The target was peptidyl-tRNA hydrolase from Mesangiospermae, an enzyme that releases peptides from stalled peptidyl-tRNA, and the binder was a nanobody. Every structure here was modelled, and every change in binding was judged by how a structure prediction model scored the interface; nothing was tested at the bench.

Target sequence: MNSFRYPSSNSKKVFVVRQDLKMGAGKIASQCAHAATGMYSELMQSNRYVLRQWELCGQAKIVVTCKNQQEMNKLKDAAESIGLPTFTVADAGRTQVSAGSKTVLAIGPGNKSAVDSVTGKQRLL
Starting nanobody: QVQLVESGGGLVQPGRSLRLSCAASGYSISDLHMAWYRQAPGKQRELVASISPSGKAYYADSVKGRFTISRDNGKNTVYLQMNSLKPEDTAVYYCNVPVDGYWGQGTQVTVSS

Modelled complex:
Amino acid sequence: MNSFRYPSSNSKKVFVVRQDLKMGAGKIASQCAHAATGMYSELMQSNRYVLRQWELCGQAKIVVTCKNQQEMNKLKDAAESIGLPTFTVADAGRTQVSAGSKTVLAIGPGNKSAVDSVTGKQRLL
Amino acid sequence: QVQLVESGGGLVQPGRSLRLSCAASGYSISDLHMAWYRQAPGKQRELVASISPSGKAYYADSVKGRFTISRDNGKNTVYLQMNSLKPEDTAVYYCNVPVDGYWGQGTQVTVSS
Repeated sequence: MNSFRYPSSNSKKVFVVRQDLKMGAGKIASQCAHAATGMYSELMQSNRYVLRQWELCGQAKIVVTCKNQQEMNKLKDAAESIGLPTFTVADAGRTQVSAGSKTVLAIGPGNKSAVDSVTGKQRLL
Repeated sequence: QVQLVESGGGLVQPGRSLRLSCAASGYSISDLHMAWYRQAPGKQRELVASISPSGKAYYADSVKGRFTISRDNGKNTVYLQMNSLKPEDTAVYYCNVPVDGYWGQGTQVTVSS
């Protein structure tokens, strides 16, 4: 039996975008990029094995929506409750949204069934 | 080989209690989040409760106040105490290691008159 595990082809990463902020496409793209790089930086510091999963997870970079901050908070809590890594982008307030707004939540990488149990009901962007 | 074995399911009347157990073998669960999911006929499998390595619990809204998840790392076992059972709780209950994707075989819980 081996206690170390490599990422499987069933790994998934999801970015959750707030609909209520009504961000334009360019802003959404930049905020998702911030979420991806922020998650990478956090995993470099805290868990290089999960980072390897992030790097090798080629399947599911899926962008979904949530309605508001309350729903985003519930999704974050649910992800953390089962041990999935999360990262939240807080906007500096320079474009389109007020300062400190939580614009994008990254969830994963993680097993597809675990990620689906948190975000499976969310609409694709 | 990693195994998760659920037990404690059965047929009970509404308002009664059941206690489910999930015994893990082949590896230690002490560092892992553990979860209970359930699947009713014709529905998607849903998260019921989870518990962190340190014992912090999470509950789906539908079971808050009625269900309690716990762990005994010395016995490599996770429990789900289900009180005030309702017909809507009828499902197969699965123990799961979410980050690794290991599942038990499930145990049937049926709540009916």

Residues were numbered sequentially along each chain shown. In the starting pose, the binder's H33 (CDR1) packed on the target's I82 and G83, and S50 (CDR2) hydrogen-bonded to S81, both to its backbone and to its side chain. Y58 (CDR2) packed on A78 and S81. From the framework, Y37 bonded to S117 and L47 leaned on I82. In CDR3, P98 touched I82, V99 touched G83, and D100 formed a salt bridge with R5. This design was the first baseline.

The first mutant carried V99→Y, in CDR3, where the valine had packed on the target's G83. It scored below the baseline, which stayed in place. The model gave no dependable placement for Y99, so its contacts could not be read; the much larger side chain may simply have fitted poorly.

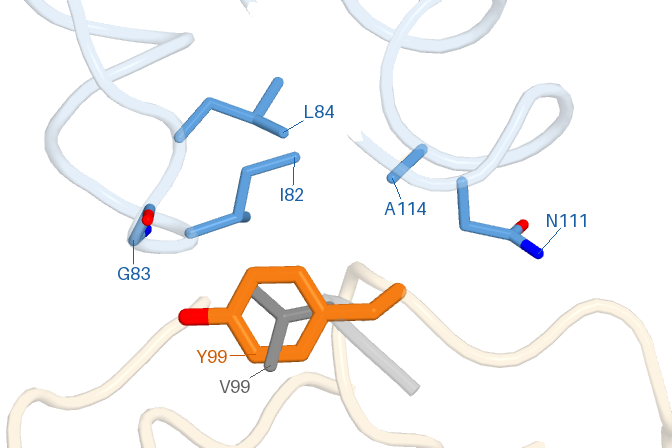
V99→Y laid onto the earlier design's pose, with the old side chain gray, the new one orange and the target's I82, G83, L84, N111 and A114 blue. Here and below, any dashes link polar atoms that lie close in one sampled model; only those that persist from model to model count as bonds in the text.

Next came D100→R, which replaced the acid paired with the target's R5. The mutant scored level with the baseline and was not carried forward. R100 made only faint contact with Y49 and N111. Arginine could not keep a salt bridge with another arginine, so that bridge probably counted for little in the prediction.

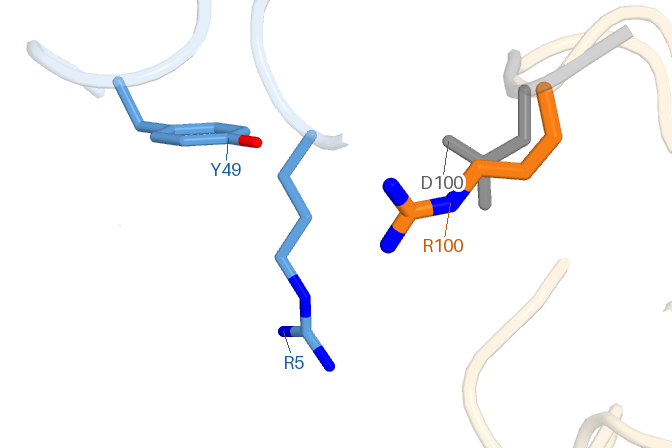
Close-up of D100→R with the target's R5 and Y49.

A triple mutant combined G26→Y and H33→V in CDR1 with S50→V in CDR2. G26 had no steady contact with the target, H33 packed on I82 and G83, and S50 held its two hydrogen bonds to S81. The combination scored below the baseline, and the starting design was kept. No reliable pose emerged. Valine's side chain cannot hydrogen-bond as serine's does, which may have contributed, but the three swaps were not separated.

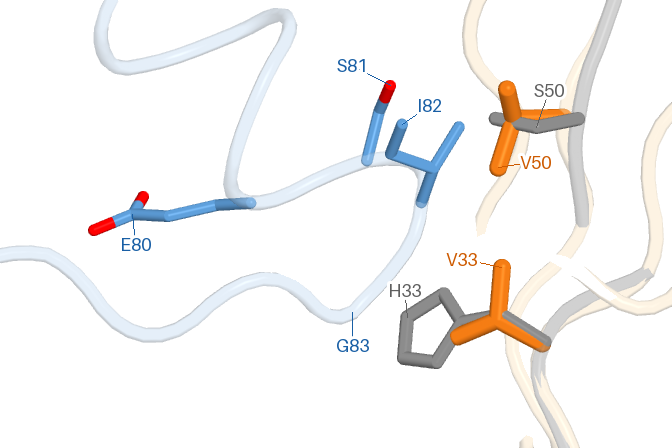
H33→V and S50→V laid onto the earlier design's pose, with the target's E80, S81, I82 and G83.

Another triple mutant took H33→F, V99→I and D100→Y together, replacing the contacts with I82 and G83, the contact with G83, and the salt bridge to R5. It scored far above the baseline and became the new one. The pose shifted: F33 packed on S81, I82 and G83, I99 packed on V50 while its backbone bonded to that of N111, and Y100 packed on Y49. Y37 lost its contacts with S117, and S50 kept only its bond to the backbone of S81. Greater nonpolar and aromatic contact was the likely gain, though no single swap could claim it.

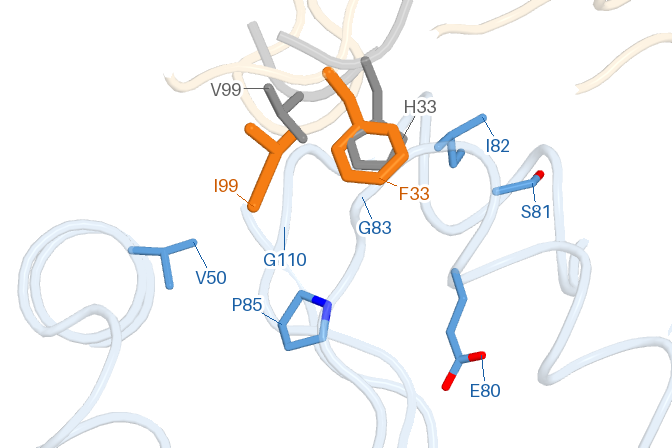
Close-up of V99→I and H33→F with the target's V50, E80, S81, I82, G83, P85 and G110.

I99→L then exchanged one nonpolar side chain for another of the same size, at the residue packed on V50. This mutant scored below the baseline and was dropped. L99 kept both the V50 packing and the backbone bond to N111, while Y37 regained its bond to S117 and Y100 and Y102 both reached F4. The contacts did not explain the drop.

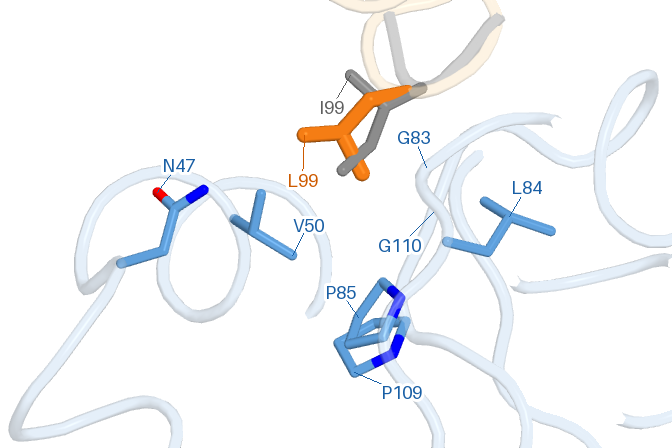
Close-up of I99→L with the target's N47, V50, G83, L84, P85, P109 and G110.

The following mutant joined F33→L, S50→T and I99→K. In the baseline, F33 covered S81, I82 and G83, S50 bonded to the backbone of S81, and I99 packed on V50. The result scored far below, so the baseline held. With no trustworthy pose, the cause stayed open; a charged lysine in place of a nonpolar residue beside V50 was one plausible burden.

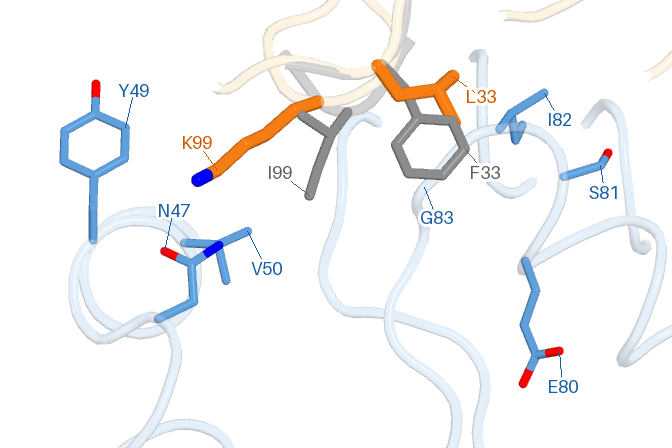
F33→L and I99→K laid onto the earlier design's pose, with the target's N47, Y49, V50, E80, S81, I82 and G83.

F33→Y, S50→G and Y100→R were tried together, altering the same CDR1 and CDR2 contacts plus the packing of Y100 on Y49. Again the score fell far below the baseline, which was retained. The model settled on no clear pose. G50 had no side chain with which to bond S81, a possible part of the loss, but the swaps could not be told apart.

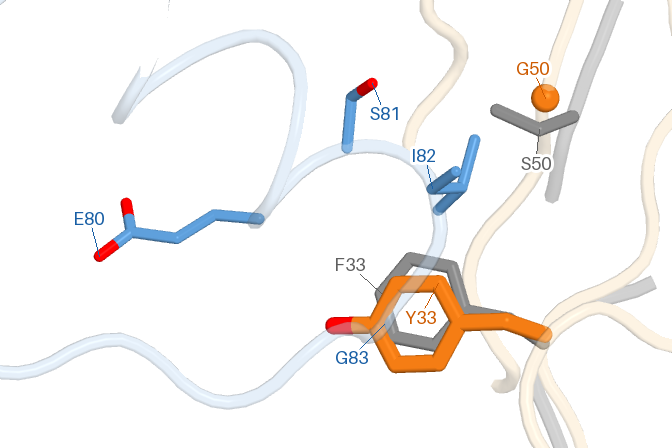
Close-up of F33→Y and S50→G with the target's E80, S81, I82 and G83.

G101→D put an acidic side chain in CDR3 where glycine had only grazed N111. The mutant scored above the baseline and replaced it. In a shifted pose, D101 hydrogen-bonded to S8 and packed on S8, N10 and N111. Y37 now bonded to N111 and packed on S113, while S50 packed on I82 but gave up its bond to S81. A polar side chain facing the polar S8 and N10 probably suited this loop better than none.

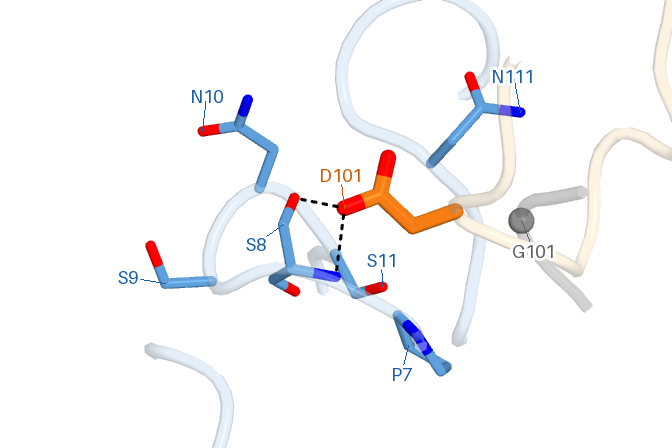
Close-up of G101→D, the old binder laid onto the new pose, with the target's P7, S8, S9, N10, S11 and N111.

F33→L, P98→R and Y102→W came next as a set. F33 still packed on S81, I82 and G83, the backbone of P98 hydrogen-bonded to N111, and Y102 packed on F4 and R5. This set scored far below the baseline and went no further. The pose was too uncertain to read, and the combination did not show which swap did the harm.

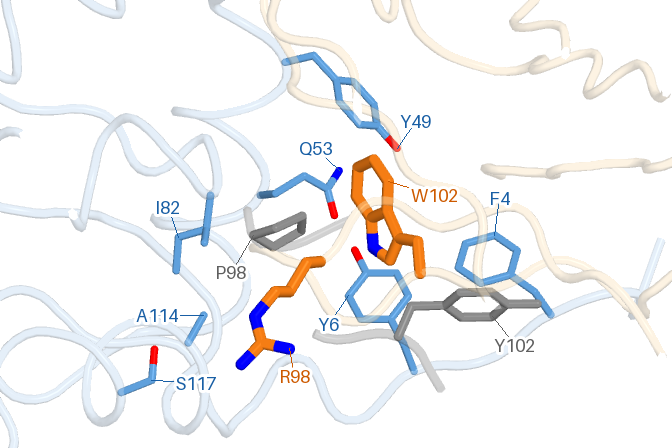
Close-up of Y102→W and P98→R with the target's F4, Y6, Y49, Q53, I82, A114 and S117.

Y102→W was then tested alone, against the same packing on F4 and R5. It scored below the baseline, which remained. W102 only brushed Y6 and P7, Y37 lost its bond to N111, and I99 left P85, although S50 regained its bond to the backbone of S81. The larger ring system may have been hard to accommodate here.

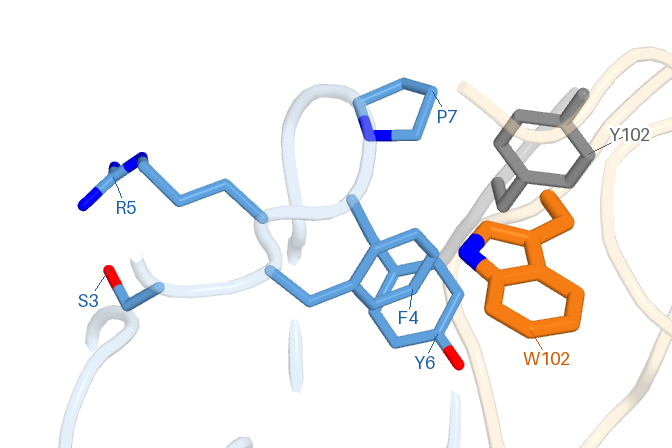
Close-up of Y102→W with the target's S3, F4, R5, Y6 and P7.

L32→W changed a CDR1 residue that had no steady contact with the target. The mutant scored above the baseline and took its place. W32 packed on V50, and S50 again bonded to the backbone of S81, while Y58, I99 and Y102 each lost a contact. The broad, largely nonpolar tryptophan likely helped by covering V50.

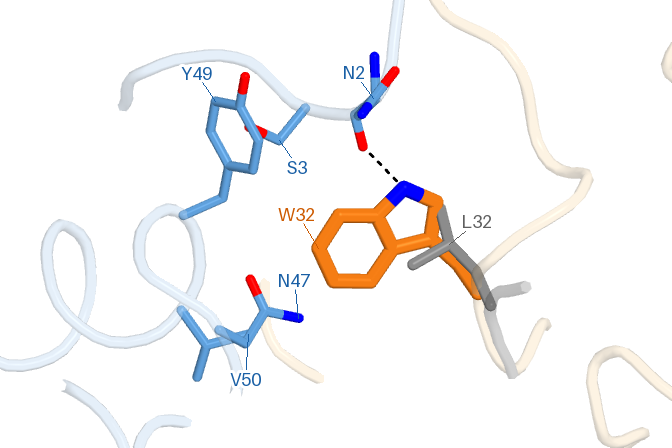
Close-up of L32→W with the target's N2, S3, N47, Y49 and V50.

Y102→F removed only a hydroxyl from a side chain that by now scarcely met F4. It scored level with the baseline, which was left unchanged. F102 had no steady contact, so the hydroxyl appeared dispensable.

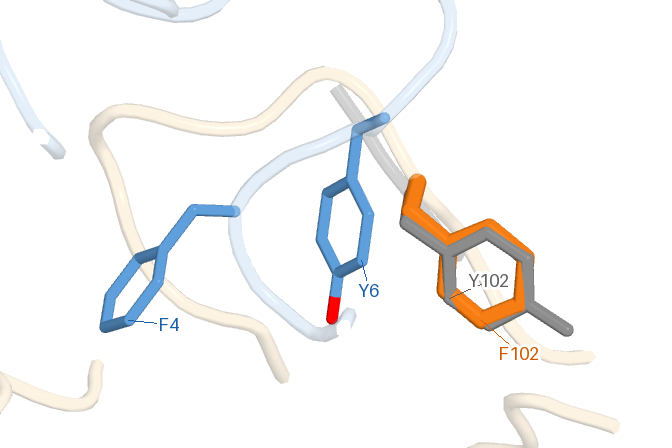
Close-up of Y102→F with the target's F4 and Y6.

In Y100→L, an aromatic residue gave way to a smaller nonpolar one. Y100 had packed on F4 and Q53, and its backbone bonded to N111. The score was level with the baseline, and the swap was not adopted. L100 packed on Y49 and Q53 and kept the backbone bond, which suggested that nonpolar bulk could serve here without a ring.

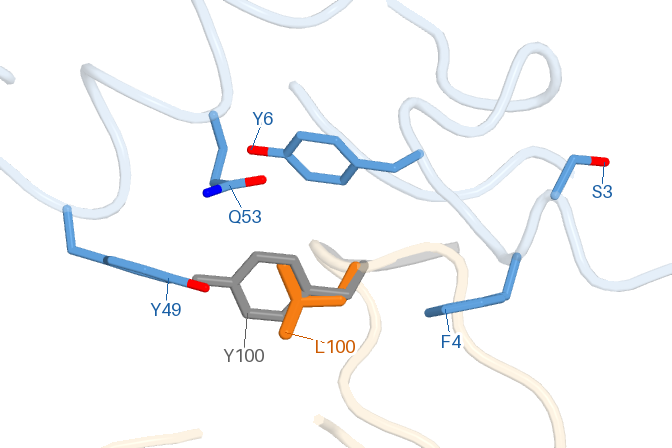
Close-up of Y100→L with the target's S3, F4, Y6, Y49 and Q53.

P98→G addressed the CDR3 residue whose backbone held N111. The mutant scored far below the baseline and was rejected. G98 barely met N111, both hydrogen bonds were gone, and S50, Y58 and W103 lost contacts too. Without proline's side chain, the loop may no longer have been held in place.

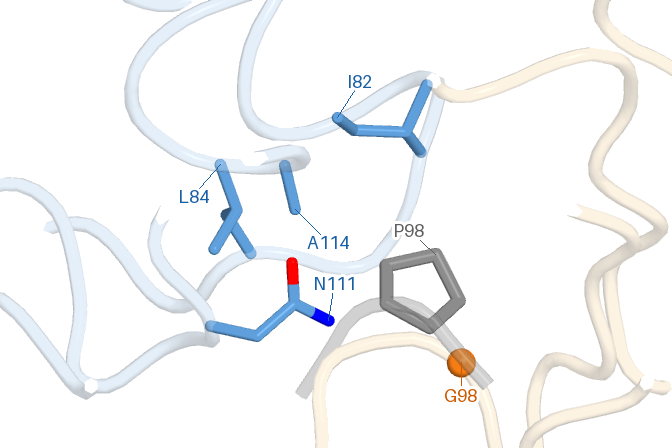
Close-up of P98→G with the target's I82, L84, N111 and A114.

Y58→M, I99→H and Y100→N were combined, affecting packing on S81, on V50, and on F4 and Q53. Their joint score was far below the baseline, which stood. The pose shifted: M58 only skimmed S81 and I82, H99 packed on Y49 and V50, and N100 kept its backbone bond to N111 but no packing. The small, polar asparagine probably gave up useful contact, though its share of the loss was unknown.

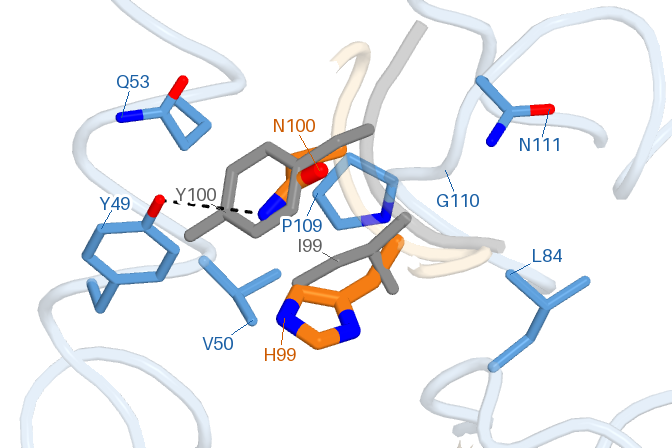
Close-up of I99→H and Y100→N with the target's Y49, V50, Q53, L84, P109, G110 and N111.

D101→M replaced the acid, then packed on N111, with a nonpolar side chain. This mutant scored below the baseline and was set aside. M101 moved onto S11, Q53 and C57 in a shifted pose, and S50 lost its bond to S81. A nonpolar side chain was probably a poorer match for this largely polar patch.

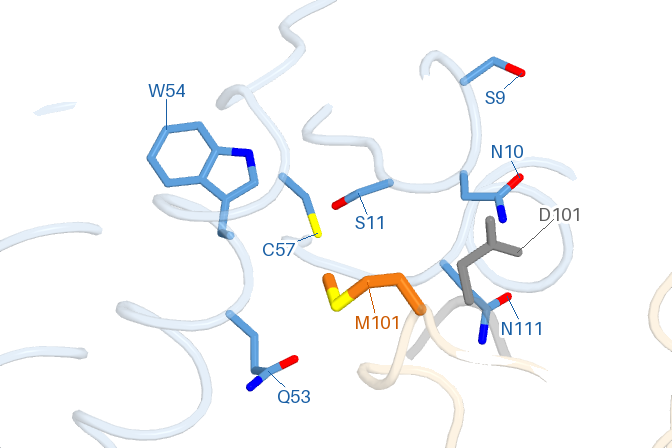
Close-up of D101→M with the target's S9, N10, S11, Q53, W54, C57 and N111.

Y100→W enlarged the aromatic side chain resting on F4 and Q53. Its score was level with the baseline, and the swap was not kept. W100 packed on F4, Y6 and Y49 and its backbone still bonded to N111, but W103 lost S113. The extra ring surface brought no predicted benefit.

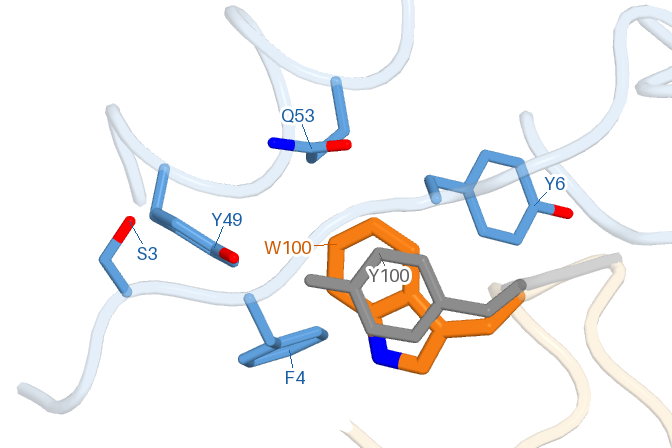
Close-up of Y100→W with the target's S3, F4, Y6, Y49 and Q53.

The best design was therefore the L32→W mutant, which also carried H33→F, V99→I, D100→Y and G101→D. It scored far above the start, with a moderately confident predicted interface.

Final nanobody: QVQLVESGGGLVQPGRSLRLSCAASGYSISDWFMAWYRQAPGKQRELVASISPSGKAYYADSVKGRFTISRDNGKNTVYLQMNSLKPEDTAVYYCNVPIYDYWGQGTQVTVSS

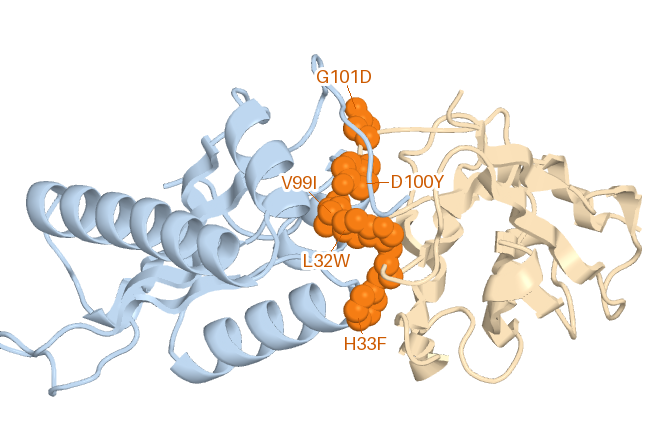
The whole final complex, with the target pale blue, the binder pale orange and the side chains that differ from the start shown as orange spheres.

For this target, the predictions favored a nonpolar, aromatic CDR1 surface: W32 over V50, and F33 over S81, I82 and G83. Leucine, tyrosine and valine at 33 appeared only in losing combinations, so the preference for phenylalanine was likely but not isolated. In CDR3, P98 was best left alone, with its backbone bonded to N111. Position 99 favored isoleucine: leucine alone scored lower, as did tyrosine in the starting design, while lysine and histidine failed only in company. Position 100 tolerated tyrosine, leucine or tryptophan, and arginine and asparagine were doubtful there. Position 101 favored aspartate over glycine or methionine, and 102 accepted tyrosine or phenylalanine but not tryptophan. Serine at 50 was a sensible default, although its replacements were never tested singly and its bond to S81 came and went between baselines. The main things to avoid were disturbing P98, placing nonpolar bulk at 101, and assuming that a larger side chain or an extra contact would raise the predicted affinity.